# Fitting an antibody Fv to a glutaredoxin-like domain

This site on a glutaredoxin-like domain from Microbacteriaceae mixes nonpolar helical side chains with acids, a histidine and a loop bearing tryptophan and arginine. An antibody must cover the greasy parts while finding partners for the polar groups it takes out of water.

Target: MTTLTLIGKPDCHLCDVASEIIDTVIAEMPDAAAENIEIVEASIQEDPALYDLWWEKIPVVLIDGELHAHWRLSADRLRSALEDAVVSDMKETR

Starting Fv: VH: EVQLVQSGGDLVQPGGSLRLSCAVSGFTVSSAYMTWVRQAPGRGLEWVSLILKSGKTNYADSVKGRFTISRDNSKNTLYLQMNSLRVEDTAVYYCARFYRDEELTEYVDYWGQGTLVTVSS VL: DIQMTQSPSALSASVGDRVTITCQASQDIADFVNWYQQKPGKAPKLLIYDADNLQTGVPSRFSGGGSGTDFTFTISSLQPEDIATYYCHQYMNSPMTFGQGTKVELK

Computed backbone of the complex, before any changes:
Amino acid sequence: MTTLTLIGKPDCHLCDVASEIIDTVIAEMPDAAAENIEIVEASIQEDPALYDLWWEKIPVVLIDGELHAHWRLSADRLRSALEDAVVSDMKETR
Amino acid sequence: EVQLVQSGGDLVQPGGSLRLSCAVSGFTVSSAYMTWVRQAPGRGLEWVSLILKSGKTNYADSVKGRFTISRDNSKNTLYLQMNSLRVEDTAVYYCARFYRDEELTEYVDYWGQGTLVTVSS
Amino acid sequence: DIQMTQSPSALSASVGDRVTITCQASQDIADFVNWYQQKPGKAPKLLIYDADNLQTGVPSRFSGGGSGTDFTFTISSLQPEDIATYYCHQYMNSPMTFGQGTKVELK
């Protein structure tokens, strides 16, 4: 299971744009791969630890807890990273 | 060729309503981020509203709850419905397209010619 | 809201002069700043995107710089057709905001 975390806040148009990119990329993936991706959305307004780390950097995208991108998100780079992460997870499940 | 052709400007009284139209050609209105920007006479530019490809909308605080951005894909047209108009809403209103690349770079690449809205008793 | 404070609000210069306009953001906005030119009676036109990138078809006498909170826009050699009002615009946060504009006139 690959976890994609989008960290943002309400009323953030770049966060909304990032969400559109994420949804589009996942929709373009094969169903088998997409079923292995969990999307988690988090808000800096609801979590002080996230605020301390990320308040100047949102939107932030993490893949399996590791920073993939902040502020700007590339659809092509995201697709490649998710494909690599899903393949790695499938190999680990034996 | 991309064109944004605006209409619907008028003189209205405070508290009135008006709908601005922006007929789009050269691209599909739902395939782009679309925005409204206004400019009061002799003043600077002010962002009003944005609609994303998904249909999600954002508004400036000064118009939130009174203005609605929308589109009609069958007519390839963007709209701004303006309710509860105030004197300070008097401006030239521009419809515009936001260009967006894969890196979240955004800028207005095409503008309509502008439509004057006057709110006066 | 992110405020964009533009300086000066107006200037007069001669043909050939170097013109510099500044824009200060009320918080760090990285390079999420664009510069627009507006001639009287016309819609604005993009010149510079993401602080320092020249748009296709824009003369090389135009340039931009800065990051974080302090941004500059420069016309290296003012031409008569550059008479316009210039705006910085941040698009990092909603509501997106413009500077108040700088009117450039011939001396």
């Amino acid at each position: 299971m690959t976890t994609l975390t989008l960290i943002g806040k309400p009323d953030c148009h770049l966060c909304d744009v990032a969400s559109e990119i994420i949804d589009t990329v996942i929709a373009e993936m094969p169903d088998a791969a997409a079923e292995n991706i969990e999307i988690v959305e988090a808000s800096i307004q609801e979590d002080p630890a996230l605020y301390d780390l990320w308040w100047e950097k949102i939107p932030v995208v993490l893949i399996d807890g590791e920073l993939h991108a902040h502020w700007r998100l590339s659809a092509d780079r995201l697709r490649s990273a998710l494909e690599d992460a899903v393949v790695s997870d499938m190999k680990e499940t034996r | 060729e991309v064109q944004l052709v605006q209409s619907g400007g008028d003189l209205v009284q405070p508290g009135g309503s008006l709908r601005l139209s922006c007929a789009v050609s050269g691209f599909t209105v739902s395939s782009a981020y679309m925005t409204w920007v206004r400019q009061a006479p002799g003043r600077g530019l002010e962002w009003v509203s944005l609609i994303l490809k998904s249909g999600k909308t954002n508004y400036a605080d000064s118009v939130k709850g009174r203005f609605t951005i929308s589109r009609d894909n069958s007519k390839n047209t963007l709209y701004l419905q303006m309710n509860s108009l105030r004197v300070e809403d008097t401006a030239v209103y521009y419809c515009a397209r936001f260009y967006r690349d894969e890196e979240l770079t955004e800028y207005v690449d095409y503008w309509g010619q502008g439509t004057l809205v006057t709110v006066s008793s | 809201d992110i405020q964009m404070t533009q300086s000066p609000s107006a200037l007069s210069a001669s043909v050939g002069d170097r013109v510099t306009i500044t824009c200060q953001a009320s918080q760090d906005i990285a390079d999420f700043v664009n510069w627009y030119q507006q001639k009287p009676g016309k819609a604005p036109k993009l010149l510079i995107y993401d602080a320092d990138n020249l748009q296709t078809g824009v003369p090389s006498r135009f340039s931009g710089g800065g990051s974080g909170t302090d941004f500059t826009f420069t016309i290296s050699s003012l031409q008569p057709e550059d008479i316009a009002t210039y705006y910085c615009h941040q698009y990092m946060n909603s509501p997106m905001t413009f500077g108040q504009g700088t009117k450039v006139e011939l001396k």

All structures and effects on binding here come from computational prediction, not from experiments. Numbering is sequential along each chain, and residues without a heavy-chain or light-chain label belong to the target. Each mutant is built on the incumbent, the best design so far.

## 1. Heavy-chain L52K + light-chain D50E

This mutant is expected to be a weaker binder than the starting Fv. Heavy-chain Leu52 lies against Asp16, Val17 and Glu20, while light-chain Asp50 forms a salt bridge with Arg72. Lysine may spoil the packing, or the longer glutamate may misplace its charge, but the mutant cannot be placed reliably.

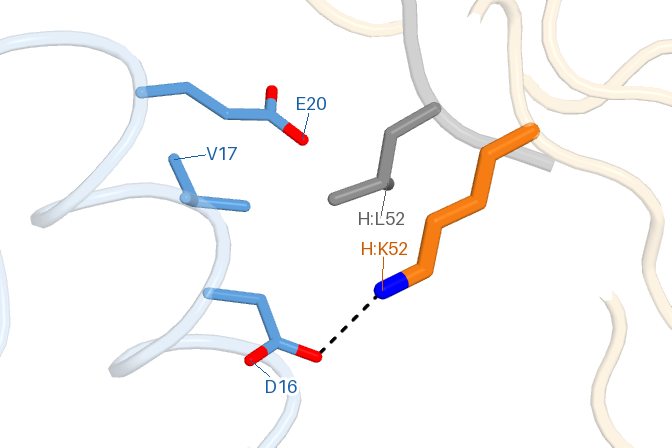
Heavy-chain L52K beside Asp16, Val17 and Glu20, with the old side chain gray, the new one orange and target residues blue. These views use one predicted model apiece and draw its polar contacts as dashes; the text follows the consensus of the predictions, so the two can differ.

## 2. Heavy-chain E106S + light-chain Y91T

We expect a weaker binder from this pair. Heavy-chain Glu106 hydrogen-bonds to His13, and light-chain Tyr91 contacts His13 and Leu14 while hydrogen-bonding to Arg72. The shorter replacements probably cannot reach as far, though their contacts are uncertain.

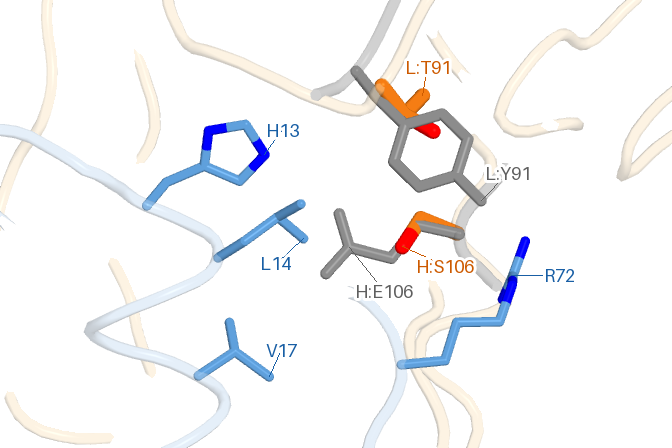
Light-chain Y91T and heavy-chain E106S with His13, Leu14, Val17 and Arg72.

## 3. Heavy-chain E103D + light-chain Y91H

These substitutions are expected to give a much weaker binder. Heavy-chain Glu103 only grazes the target, so suspicion falls on light-chain position 91, where histidine may not span His13 and Arg72 as tyrosine does. No dependable complex is available to check this.

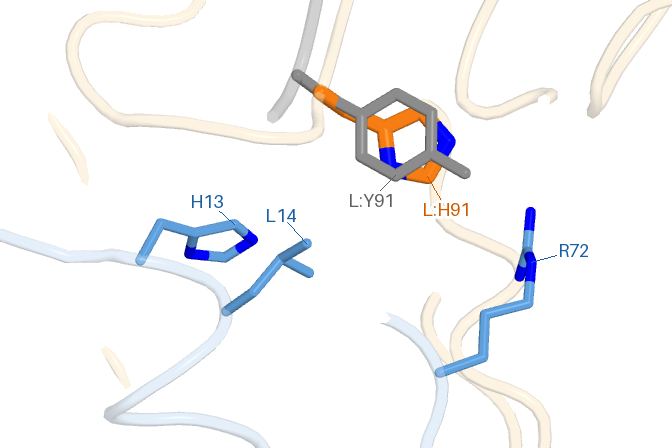
Light-chain Y91H with His13, Leu14 and Arg72.

## 4. Heavy-chain S54H + E103L

The prediction is a weaker binder. Heavy-chain Ser54 holds Glu20 through backbone and side-chain hydrogen bonds, which an imidazole might disturb. The new arrangement is unresolved, and losing the peripheral heavy-chain Glu103 could also matter.

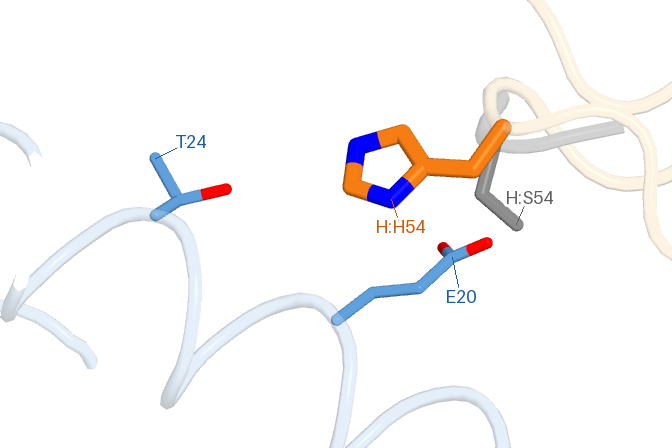
Heavy-chain S54H with Glu20 and Thr24.

## 5. Heavy-chain S54D + light-chain N93S

This combination is expected to be a weaker binder. Aspartate replaces a hydrogen-bond donor to Glu20 with a like charge, whereas light-chain Asn93 only brushes His13. Repulsion is a reasonable inference, although the mutant has no trustworthy structure.

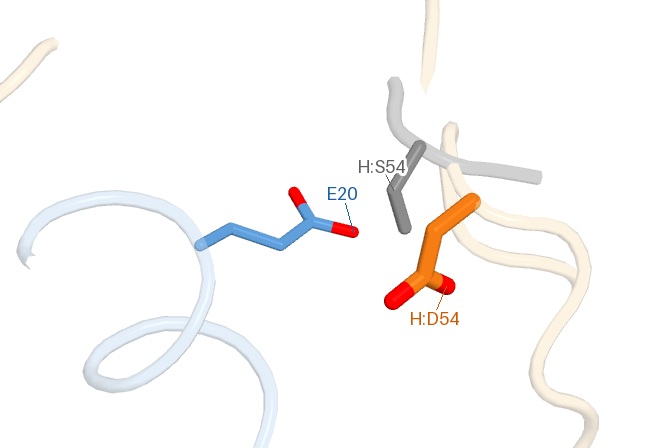
Heavy-chain S54D with Glu20.

## 6. Heavy-chain E106G + light-chain F32Y

A weaker binder is expected here. Glycine removes the carboxylate that bonds to His13, and tyrosine adds a hydroxyl to a ring nestled among Leu14, Trp71 and Arg72. Either could be costly, and the modelled complex is too uncertain to say which.

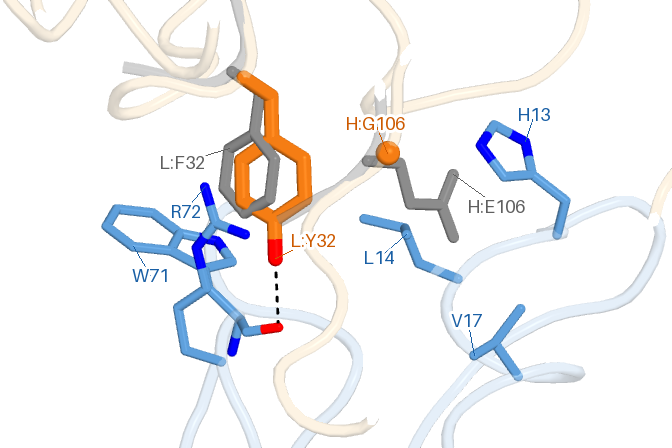
Light-chain F32Y and heavy-chain E106G with His13, Leu14, Trp71 and Arg72.

## 7. Heavy-chain R100V + D101N

This mutant is expected to be a stronger binder and becomes the incumbent. Heavy-chain Arg100 rests on Val17; its replacement only grazes that residue, and the new asparagine just reaches Ile21. The gains lie elsewhere: heavy-chain Tyr33 packs against Glu20, and heavy-chain Glu102 meets Ala75 with a hydrogen bond between backbones. The pair may let CDR-H3 settle differently, but neither substitution can be credited alone.

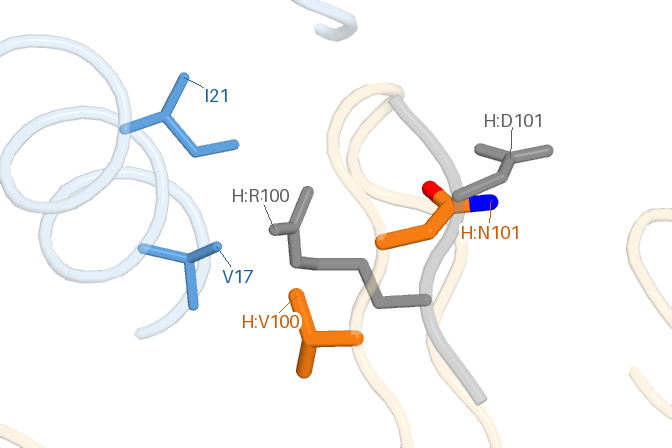
Heavy-chain R100V + D101N with Val17 and Ile21.

## 8. Light-chain Y91F

This single substitution is expected to yield a weaker binder. Phenylalanine keeps the backbone hydrogen bond to His13 but loses the bond to Arg72 and the packing against Leu14. Since only a hydroxyl is removed, that group probably both engages the arginine and positions the ring.

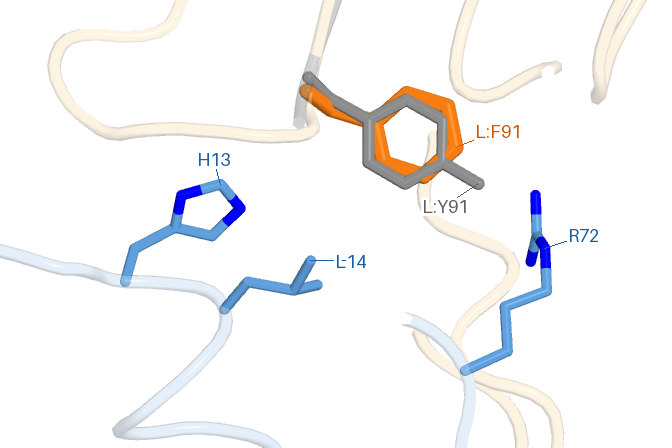
Light-chain Y91F with His13, Leu14 and Arg72.

## 9. Heavy-chain S54R + light-chain M92K

A stronger binder is predicted, and both substitutions carry forward. Heavy-chain Arg54 gives up serine's side-chain bond to Glu20 but keeps the backbone one, lies along Glu20 and Asp23, and forms a salt bridge with Asp23. Light-chain Lys92 leans on Trp71 as methionine does. A long cation suits this acidic helix and is the likelier explanation, though it is not tested alone.

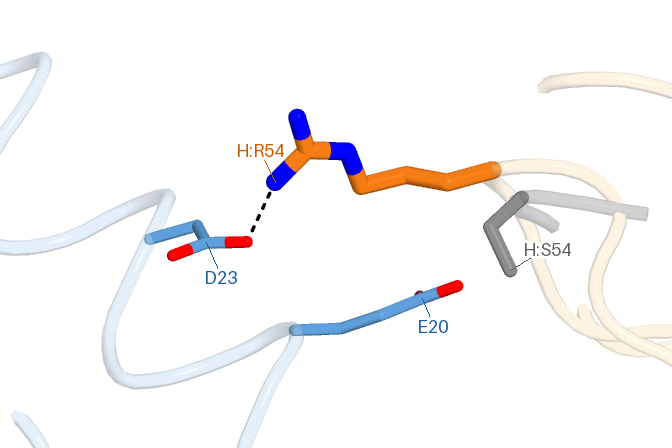
Heavy-chain S54R with Glu20 and Asp23.

## 10. Heavy-chain L50K + L104I

The mutant is expected to be a weaker binder. Isoleucine preserves the contacts of heavy-chain Leu104, and lysine adds a hydrogen bond to His13. However, light-chain Tyr91 loses its backbone bond to His13, heavy-chain Asn58 its bond to Asp16, and heavy-chain Leu52 its contact with Val17. Accommodating lysine may cost the neighbours more than the new bond repays.

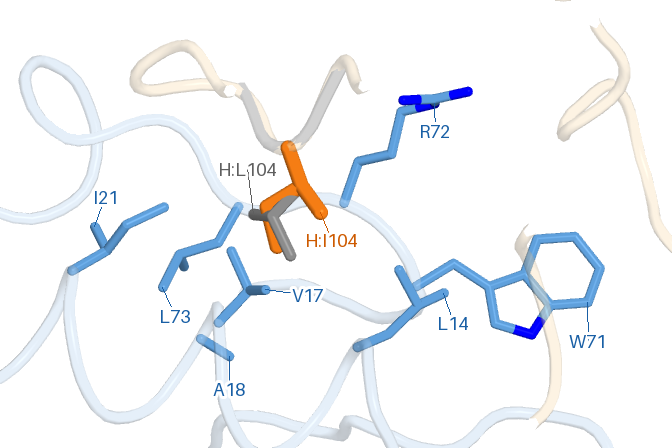
Heavy-chain L104I with Val17, Ala18, Ile21, Arg72 and Leu73.

## 11. Heavy-chain R54S + light-chain S94F

Here we expect a much weaker binder. The reversion removes the arginine that pairs with Asp23, while phenylalanine removes the light-chain Ser94 hydroxyl, a hydrogen-bond partner for His13. Both polar losses plausibly contribute, but no reliable binding geometry emerges.

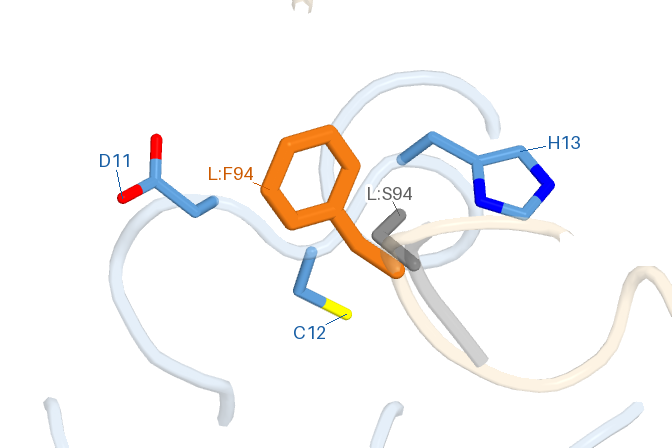
Light-chain S94F with Asp11, Cys12 and His13.

## 12. Heavy-chain F98R + N101D

This mutant is expected to bind about as well as the incumbent, which stays. The arginine scarcely reaches His13, and aspartate grazes Ile21 just as asparagine does. Nearby contacts shift in both directions, but these two side chains appear too peripheral to matter much.

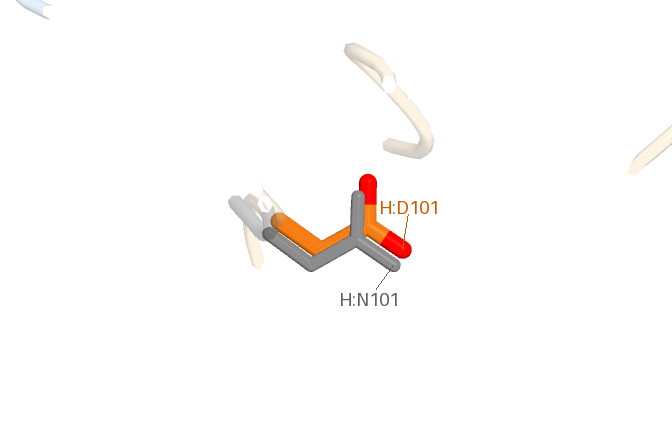
Heavy-chain N101D, with no target residue close enough to draw.

## 13. Heavy-chain L52F + light-chain D50T

The pair is expected to make a far weaker binder. Threonine cannot reproduce the salt bridge from light-chain Asp50 to Arg72, and phenylalanine may crowd the helix at Asp16, Val17 and Glu20. Both readings rest on the old contacts, since the mutant's placement is uncertain.

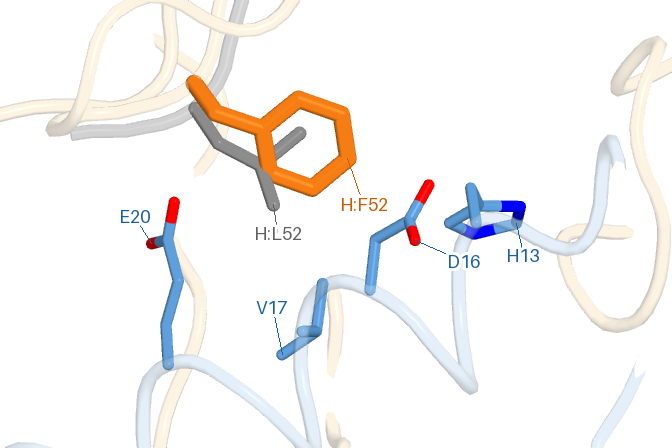
Heavy-chain L52F with His13, Asp16, Val17 and Glu20.

## 14. Heavy-chain G55A + light-chain D31E

Predicted binding is essentially unchanged, and neither substitution is kept. Heavy-chain position 55 has no lasting target contact either way. Light-chain Glu31 retains the salt bridge to Arg72, suggesting some tolerance for the length of this acid.

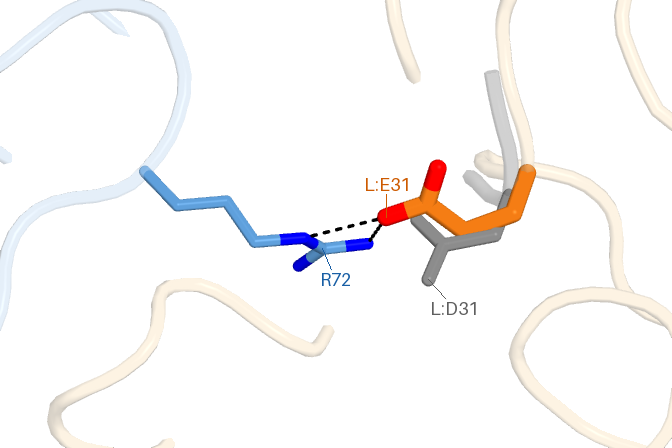
Light-chain D31E with Arg72.

## 15. Light-chain S94Y

This mutant is expected to be a stronger binder and takes over as incumbent. Serine hydrogen-bonds only to His13; tyrosine lays its ring against Asp11, Cys12 and His13 and bonds to both His13 and Asp16. Light-chain Asn93 also gains bonds to the target backbone, although some heavy-chain contacts lapse. Combining a ring with a hydroxyl seems useful here. Phenylalanine offers only the ring, but its earlier result is confounded by heavy-chain R54S.

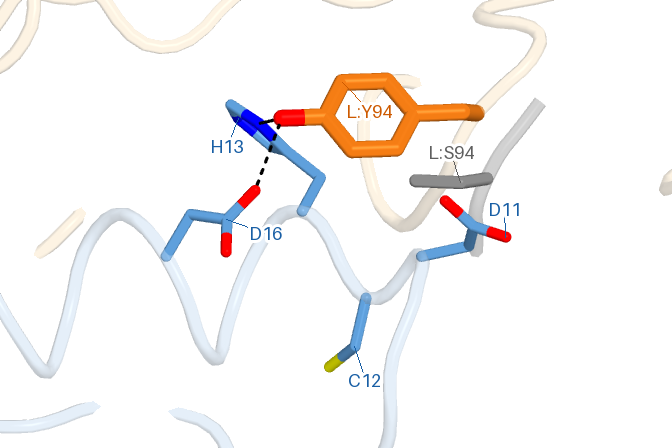
Light-chain S94Y with Asp11, Cys12, His13 and Asp16.

## 16. Light-chain D28P + Y94R

The expectation is a weaker binder. Arginine forms a salt bridge with Asp16 and bonds to the backbone at Pro10 and Asp11, while proline trades a glancing touch on Trp71 for Trp55 and Glu56. Tyrosine's hydrogen bond to His13 disappears, as does the packing of heavy-chain Leu104 against Arg72. With gains and losses so mixed, the contacts do not clearly explain the result.

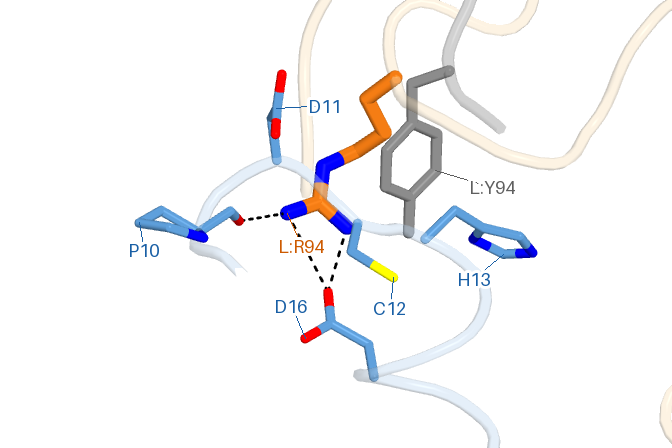
Light-chain Y94R with Pro10, Asp11, His13 and Asp16.

## 17. Heavy-chain L104V + T105A

Together these are expected to give a stronger binder, and both are retained. Valine keeps leucine's packing against Ile21 and Arg72 and its backbone bond to Arg72, but releases Val17 and Leu73. Alanine drops threonine's faint contact with Arg72. Meanwhile, heavy-chain Glu102 leaves Ala75 and no longer sits near Asp76. Relief of that repulsion may outweigh the lost contacts, though this remains an inference.

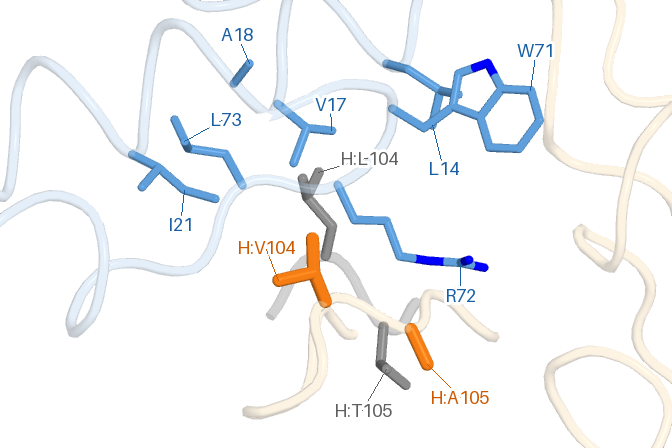
Heavy-chain L104V + T105A with Val17, Ile21, Arg72 and Leu73.

## 18. Light-chain Y91F + Y94S

This mutant is expected to be a much weaker binder, so the incumbent stands. Phenylalanine loses the hydrogen bond to Arg72, making a backbone bond to His13 instead. Serine still bonds to His13 but gives up the ring packing and the bond to Asp16. New polar contacts elsewhere apparently cannot compensate, in line with the single substitutions that favor tyrosine at each position.

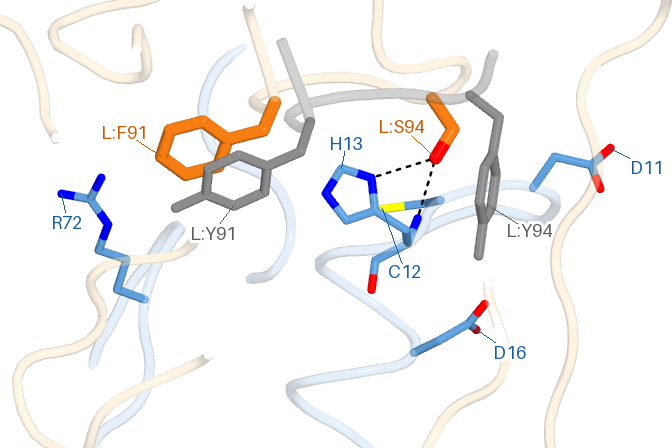
Light-chain Y91F + Y94S with Asp11, His13, Asp16 and Arg72.

## What this target wants from a binder

The best design is mutant 17, carrying heavy-chain S54R + R100V + D101N + L104V + T105A and light-chain M92K + S94Y. It is expected to be a far stronger binder than the starting Fv, and its interface is modelled with moderate confidence.

Final Fv: VH: EVQLVQSGGDLVQPGGSLRLSCAVSGFTVSSAYMTWVRQAPGRGLEWVSLILKRGKTNYADSVKGRFTISRDNSKNTLYLQMNSLRVEDTAVYYCARFYVNEEVAEYVDYWGQGTLVTVSS VL: DIQMTQSPSALSASVGDRVTITCQASQDIADFVNWYQQKPGKAPKLLIYDADNLQTGVPSRFSGGGSGTDFTFTISSLQPEDIATYYCHQYKNYPMTFGQGTKVELK

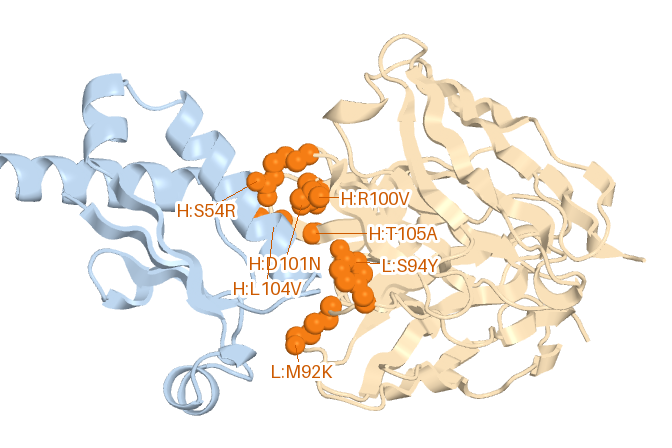
The final complex, with the target pale blue, the binder pale orange and side chains that differ from the start as orange spheres.

Around Arg72, the predictions favor the hydroxyl of light-chain Tyr91, with acids at light-chain positions 31 and 50 and light-chain Phe32 covering Leu14 and Trp71. Around His13, they favor the ring and hydroxyl of light-chain Tyr94, alongside heavy-chain Glu106. The two tyrosines have the cleanest evidence, because each is tested alone.

Along the acidic helix, the preferred design pairs heavy-chain Arg54 with Glu20 and Asp23, and heavy-chain Lys56 with Asp16, supported by heavy-chain Tyr33 and Leu52. In CDR-H3, it has compact nonpolar residues at heavy-chain positions 100, 104 and 105, with heavy-chain Val104 against Ile21 and Arg72.

The predictions argue against removing either tyrosine. Less directly, paired substitutions warn against an acid at heavy-chain position 54, lysine in place of heavy-chain Leu50 or Leu52, an aromatic ring at the latter, changing light-chain Asp50 and shortening heavy-chain Glu106. Extra contacts alone do not ensure stronger predicted binding, so each should be weighed against what its neighbours lose.